# Mutating a nanobody against YlqD

The target, YlqD protein: MQIIKKVLIKQIVTEKSKEKLRNSFNDHKKRLEQECQQLRFEQRKLENKRNMSKQELSQRFQQEIKNRKEKMKLVDFKIEQLDILETGSEITEKEVEALVEVKEGSHWDKIMEESAIVIEDDVVTRIDE

The starting nanobody, numbered sequentially like the target: EVQLVESGGGLVQPGGSLRLSCAASGRTDSINIMAWFRQAPGQEREFVAGIDLKRDRSLYADSVRGRFTNSRDNSKNTLYLQMNSLRAEDTAVYYCAADTLGDPFFYNNPKAFEYWGQGTLVTVSS

Co-folded model of the target and the binder:
């Protein structure tokens, strides 16, 4: 009789995976910088039309710019943490389900022990049963 | 922009069960990871469980794996934490958190989350 067992998928941190993520963070930061520039241009355009007081326009745009700058600081924090993250570390990426054979004489506690598949750069490098 | 509200905390005996809820509102389409953290008195906030929405995966701290289960409402705005086989060491304030960047490495670091709920207290005692 077969039953379903959960198996962990673990990723090994590599310089390749760190570089890929670092580039993604830098791209996100660049987009946030561009959004701040856009907000400054839009503020100046509205000030020339005088639909609202200069103080009210400043408050609205400064809050939006502040939100983006705070997110850029979070991105900077993640880049800093990524730079000190030790290569070779294992992180749990997800859980998958596998079929396990159960027979008379099987040891139930061993069947229910946690299993893992360890992946490094898309290659299975270890299986812990 | 994103608001998180936890509920479902309470007093329960060891071995008992509770289900926590985290209702998200605001710009919820920007959320990539939702997670549960907990903090006992005198301790730092620690990761409990999370859902990575971008990678369609659930994540668990080793201390709760097999006892706690994430799930979410079909509406996608509410994260649930089913807590079974509760122990005294599970006593803590449980916080819901959200991250809009969504990375595979820092899901268990509270400093990597930008939105937080106010918490719900879980007490496990006889």
């Amino acid at each position: 009789m077969q039953i379903i067992k959960k198996v962990l998928i673990k990723q090994i941190v590599t310089e390749k995976s760190k570089e890929k993520l670092r580039n993604s963070f830098n791209d996100h930061k660049k987009r946030l910088e561009q959004e701040c520039q856009q907000l400054r241009f839009e503020q100046r355009k509205l000030e020339n039309k005088r639909n609202m007081s200069k103080q009210e326009l400043s408050q609205r745009f400064q809050q939006e710019i502040k939100n983006r700058k705070e997110k850029m600081k979070l991105v900077d924090f993640k880049i800093e943490q990524l730079d000190i993250l030790e290569t070779g570390s294992e992180i749990t990426e997800k859980e998958v389900e596998a079929l396990v054979e159960v027979k008379e004489g099987s040891h139930w506690d061993k069947i229910m022990e946690e299993s893992a598949i360890v992946i490094e750069d898309d290659v299975v490098t270890r299986i812990d049963e | 922009e994103v608001q998180l509200v936890e509920s479902g905390g309470g007093l329960v005996q060891p071995g008992g069960s509770l289900r926590l809820s985290c209702a998200a509102s605001g710009r919820t389409d920007s959320i990539n990871i939702m997670a549960w953290f907990r903090q006992a008195p005198g301790q730092e906030r620690e990761f409990v469980a999370g859902i990575d929405l971008k990678r369609d995966r659930s994540l668990y701290a080793d201390s709760v794996r097999g006892r706690f289960t994430n799930s979410r409402d079909n509406s996608k705005n509410t994260l649930y934490l089913q807590m079974n086989s509760l122990r005294a060491e599970d006593t803590a304030v449980y916080y819901c958190a959200a991250d809009t960047l969504g990375d595979p490495f820092f899901y268990n670091n509270p400093k990597a989350f930008e939105y937080w709920g106010q918490g719900t207290l879980v007490t496990v005692s006889s």

All structures and effects described here came from structure prediction, and real binding may differ.

1. D103M was predicted to yield a looser binder than the starting design, our first incumbent. In the CDR3 loop, D103 had rested against target L21 and F25 and formed a salt bridge with K78. Methionine cannot pair with a lysine that way, but the model found no reliable placement for the complex, leaving the cause open.

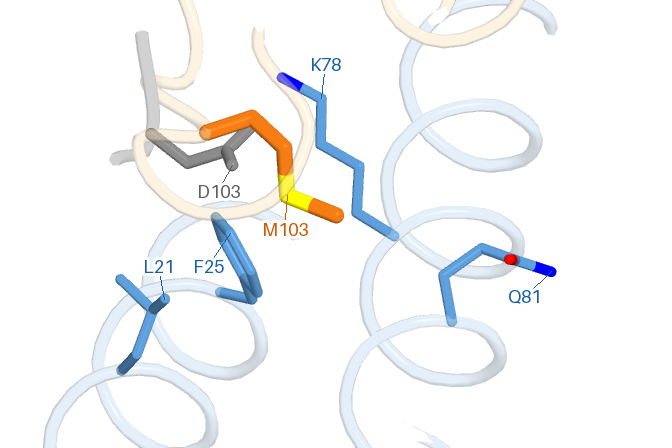
D103M near target L21, F25, K78 and Q81, with the old side chain gray, the new one orange and target residues blue. In every panel, a dashed line is a polar contact in that particular model; only those that persist from model to model count as bonds in the text.

2. With P104L in place, the binder plausibly bound worse in the model. This CDR3 proline had sat against target L21. Leucine is also hydrophobic, but it frees the backbone and changes the shape presented to the target. Its contacts could not be established.

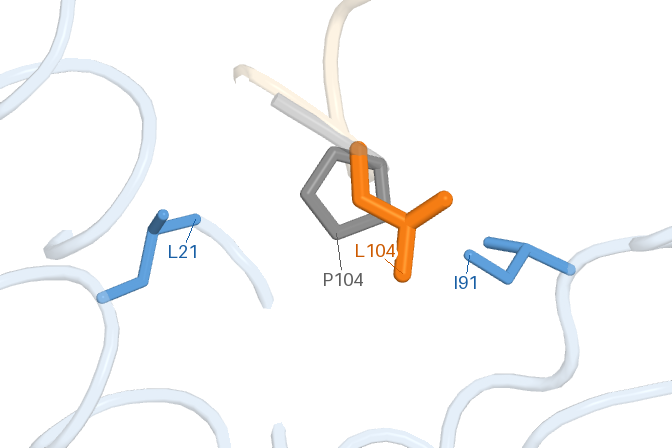
P104L with target L21 and I91.

3. The D99H+F105R variant lost a great deal of predicted affinity, and its binding geometry was uncertain. In CDR3, D99 had paired with target K78, while F105 nestled among V13, L21, L82, L85 and I91. Removing the acid or pushing a charge into that greasy patch could each have been costly.

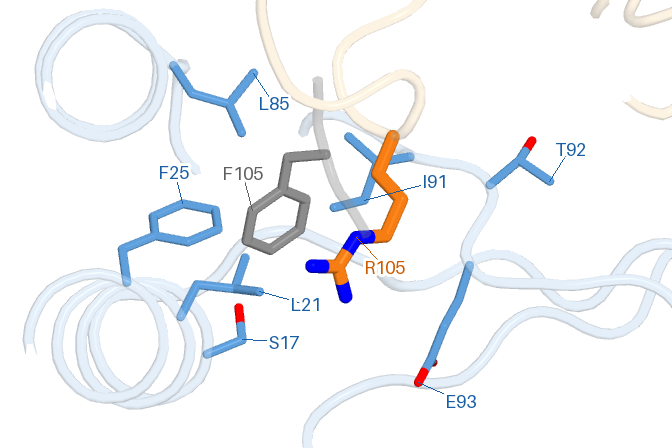
F105R with target S17, L21, F25, L85, I91, T92 and E93.

4. L101V+A112S, both in CDR3, gave a weaker predicted binder. L101 had lain along a target helix at K71, L74, V75 and K78, also reaching H28, whereas A112 only grazed L74, F77 and K78. The shorter valine may have filled that space poorly, but the modelled complex was too uncertain to show it, and serine may have contributed.

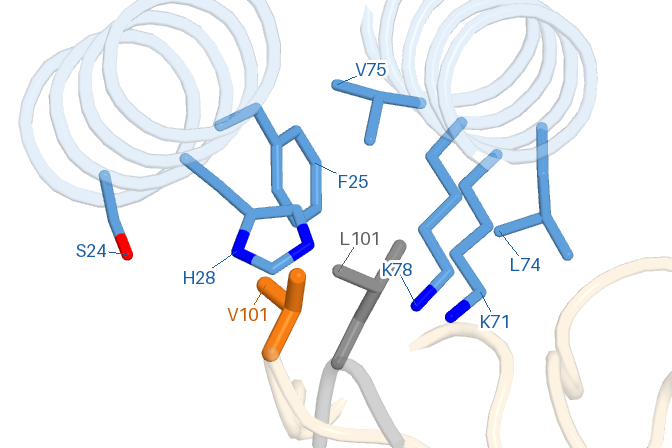
L101V with target S24, F25, H28, K71, L74, V75 and K78.

5. With D103T, binding was expected to weaken. Threonine is polar and close to aspartate in size, but it is uncharged and branches near the backbone. Either difference might have mattered beside target L21, F25 and K78; no dependable arrangement emerged to settle it.

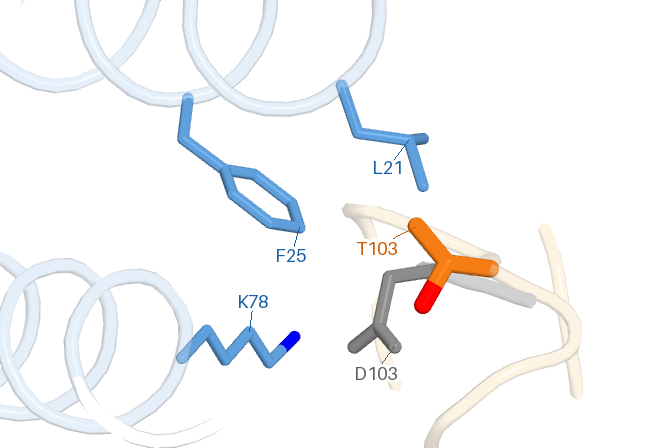
D103T with target L21, F25 and K78.

6. The R57S+S58T variant gained predicted affinity and became the incumbent. In CDR2, R57 had hydrogen-bonded to the backbone of target T92 and E93 and leaned on E93 and K94. Serine made no lasting contact, and T58 only brushed E95, but binder L59 now settled against K94. Removing a long, positive side chain near that lysine may have helped, though neither mutation was tested alone.

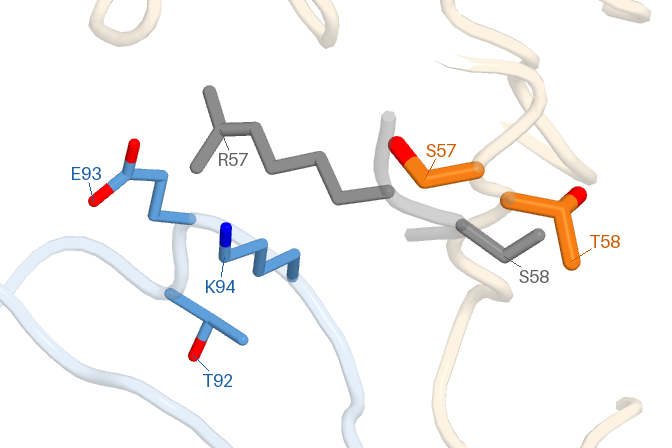
R57S+S58T with target T92, E93 and K94.

7. D99W+F105Y was predicted to yield a far looser binder, which the model could not position with confidence. Tryptophan put a bulky ring where D99 had paired with target K78. Tyrosine added a hydroxyl to the ring lying among target L21, L82, L85 and I91. The first was the more drastic chemical change, but their effects were not separated.

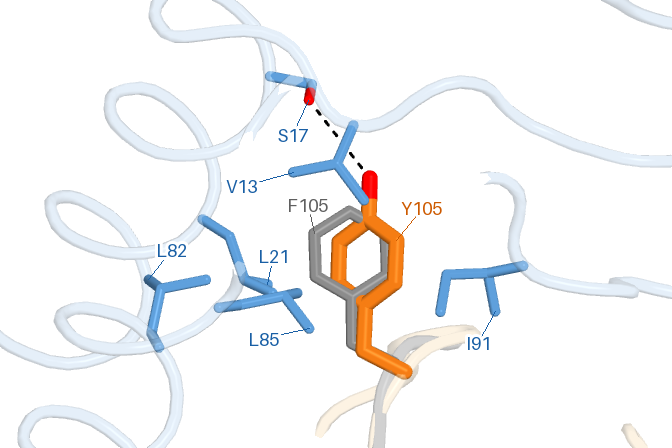
F105Y with target V13, S17, L21, L82, L85 and I91.

8. With P104Y in place, the binder plausibly bound better in the model, and this became the incumbent. Proline had by now only skimmed target I91 and E93, while tyrosine lay against both and reached Q11. A flat ring with a polar tip probably suited this mixed strand surface better than leucine had. The gain came even though binder D103 lost its salt bridge to K78 and its contact with F25.

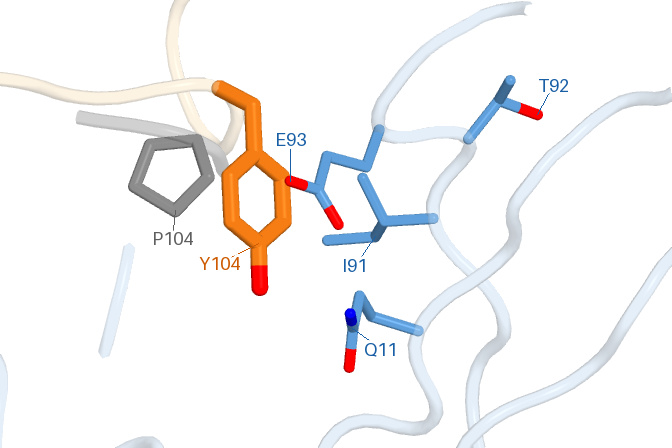
P104Y with target Q11, I91, T92 and E93.

9. The G102Y variant roughly kept its predicted affinity and was not adopted. Like the glycine before it, this CDR3 tyrosine hardly met target K78. Nearby changes seemed to cancel: binder L101, for example, gained a backbone hydrogen bond to K78 but let go of V75.

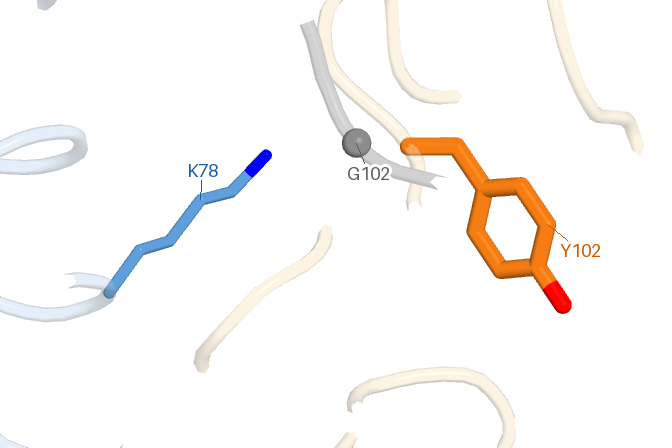
G102Y with target K78.

10. Y115D yielded a looser binder in the prediction. At the end of CDR3, Y115 had hydrogen-bonded to target K71. An acid might seem a natural partner for lysine, but aspartate made no persistent contact, perhaps because it was too short.

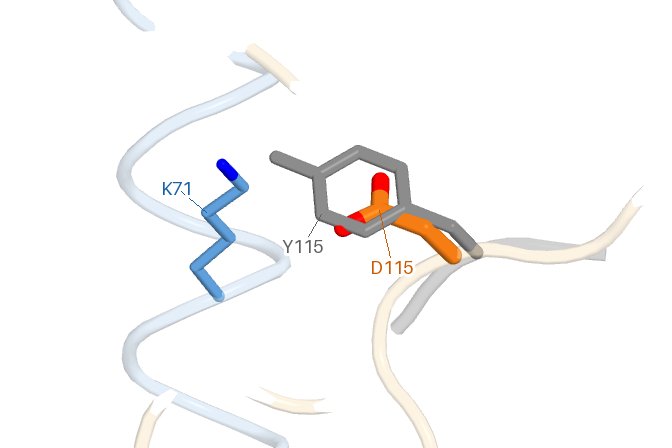
Y115D with target K71.

11. With Y104W, the binder was expected to bind worse. Tryptophan touched the same target residues as tyrosine: Q11, I91 and E93. Binder F106 gained contacts with Q81 and L82, while L101 lost F25 and Y115 lost its bond to K71. The larger ring may have shifted the loop, but the contacts did not clearly explain the decline.

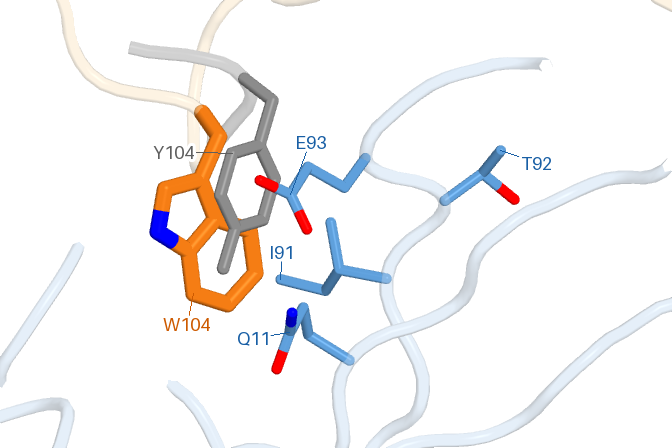
Y104W with target Q11, I91, T92 and E93.

12. The F105Y+F113W variant gained predicted affinity and took over as incumbent. Y105 kept the hydrophobic contacts with target L21, L82, L85 and I91 and added a hydrogen bond to S17. In CDR3, W113 only grazed target L74, as phenylalanine had. The new bond was an appealing explanation, though unproven with both mutations present. The result also cast suspicion on D99W in variant 7, albeit in a different background.

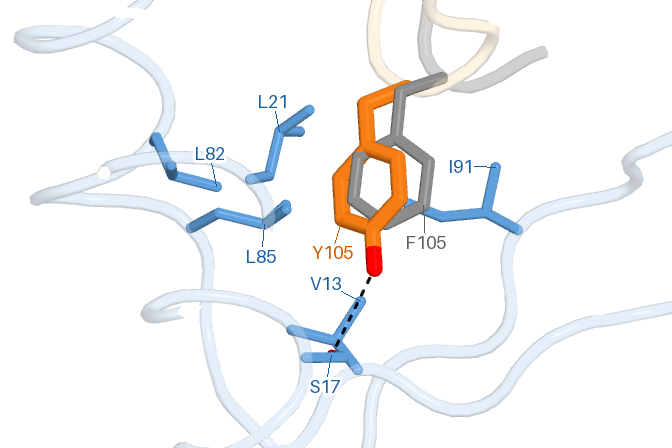
F105Y with target V13, S17, L21, L82, L85 and I91.

13. G102Y+F106L gave a binder predicted to be about equivalent to the incumbent, which stayed. Where glycine had made no regular contact, Y102 touched and hydrogen-bonded to target E93. In CDR3, L106 held on to target K78 and Q81 but lost the contact phenylalanine had made with L82. Gain and loss may have offset each other.

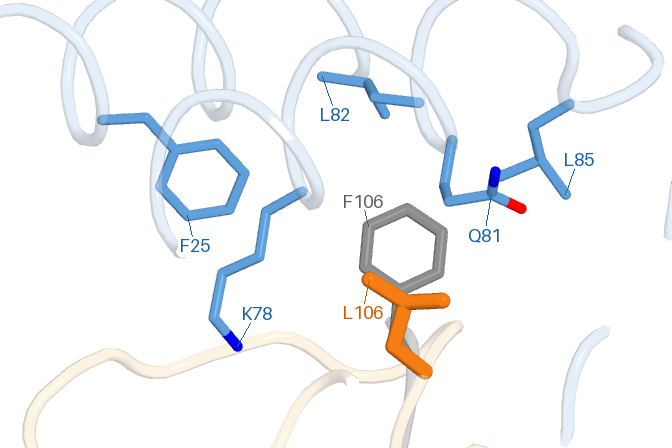
F106L with target F25, K78, Q81, L82 and L85.

14. With G102Y+D103S, modelled binding was much the same, and the pair was left behind. Y102 only brushed target K78. S103 gave up the aspartate's contacts with F25 and K78, salt bridge included, and touched L21 instead, while binder L101 and F106 picked up F25. The charge at 103 therefore seemed dispensable here, despite the earlier losses with methionine and threonine.

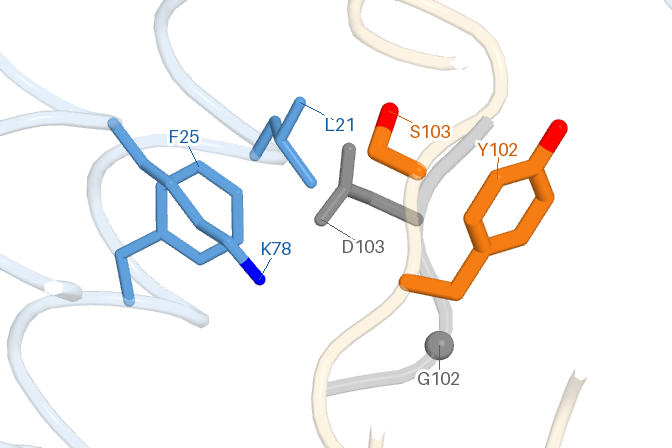
G102Y+D103S with target L21, F25 and K78.

15. The Y105G variant lost much of its predicted affinity. Glycine gave up the hydrogen bond to target S17 and the packing against L21, L82 and L85, keeping only a faint touch on I91. New hydrogen bonds from binder Y60 and Y115 did not compensate. This single mutation strongly suggested that the ring anchored the interface.

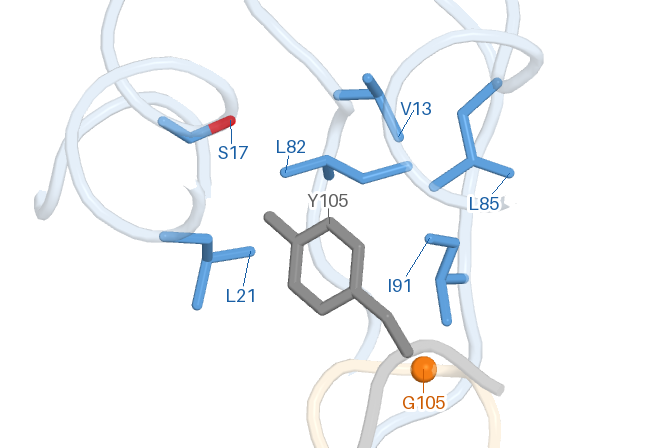
Y105G with target V13, S17, L21, L82, L85 and I91.

16. Y107M+N108A yielded a binder computed to match the incumbent, so it was not kept. In CDR3, Y107 had only skimmed target I91 and T92, and N108 had no consistent partner. Neither replacement engaged the target, suggesting that these side chains contributed little.

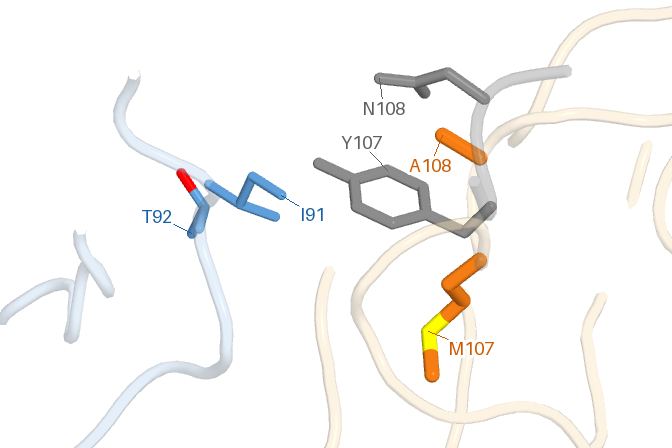
Y107M+N108A with target I91 and T92.

17. With R55D in place, the binder was expected to bind about the same, and the incumbent stood. This CDR2 arginine had made no stable contact, whereas aspartate formed a salt bridge with target K94. Surface salt bridges often gain little over contact with water, which may explain the tie.

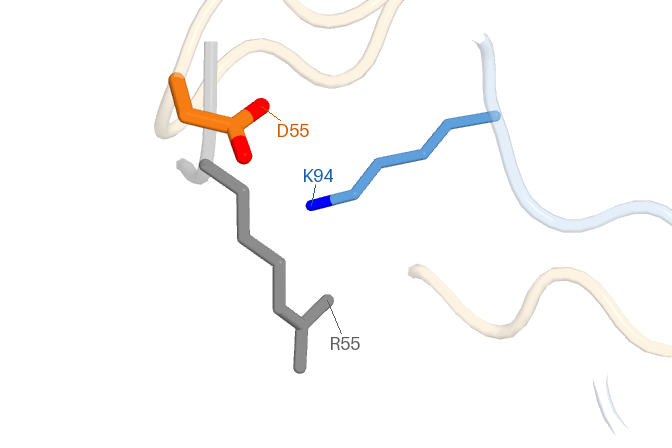
R55D with target K94.

18. The I33A+F106L variant lost predicted affinity. Position 33, in CDR1, stayed clear of the target with either residue. L106 again lacked the contact with target L82, and binder Y105 traded its hydrogen bond to S17 for one to the backbone of K78. Since F106L had been tolerated alongside G102Y, either that partner had masked a cost or I33A disturbed the loops indirectly.

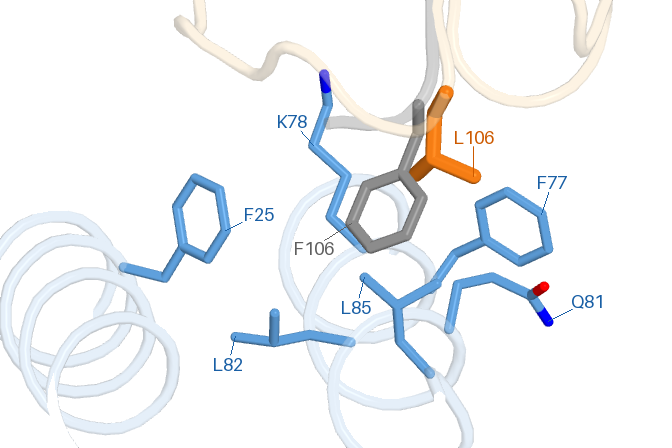
F106L with target F25, F77, K78, Q81, L82 and L85.

The best design overall was variant 12, carrying R57S+S58T+P104Y+F105Y+F113W. It was predicted to bind far better than the start, with moderate confidence in the modelled interface.

Its sequence: EVQLVESGGGLVQPGGSLRLSCAASGRTDSINIMAWFRQAPGQEREFVAGIDLKRDSTLYADSVRGRFTNSRDNSKNTLYLQMNSLRAEDTAVYYCAADTLGDYYFYNNPKAWEYWGQGTLVTVSS

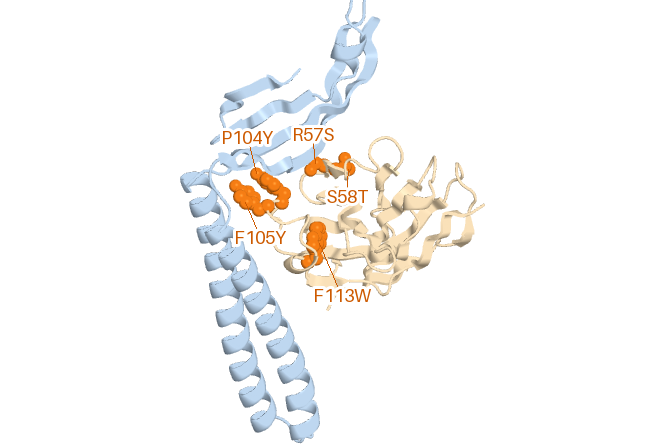
The final complex, with the target pale blue, the binder pale orange and side chains that differ from the start as orange spheres.

So what did this target want? Above all, the predictions favored an aromatic ring at binder position 105, filling the hydrophobic patch of target L21, L82, L85 and I91, with tyrosine also able to reach S17. At 104 they preferred tyrosine to proline, leucine or tryptophan. Binder L101 and F106 supplied hydrophobic bulk along the target helix around K78, and D99 supplied an acid to pair with that lysine. All three looked worth keeping, though each was only changed alongside another mutation. In CDR2, serine and threonine at 57 and 58 were favored as a pair, beside the target strand from T92 to E95.

The predictions argued against glycine at 105, methionine or threonine at 103 and aspartate at 115, and against the pairs that removed D99 or shortened L101. Changes at 55, 102, 107 and 108 made little difference, even when they added a polar bond. The priority was to keep the hydrophobic patch filled and fit well-sized side chains around it.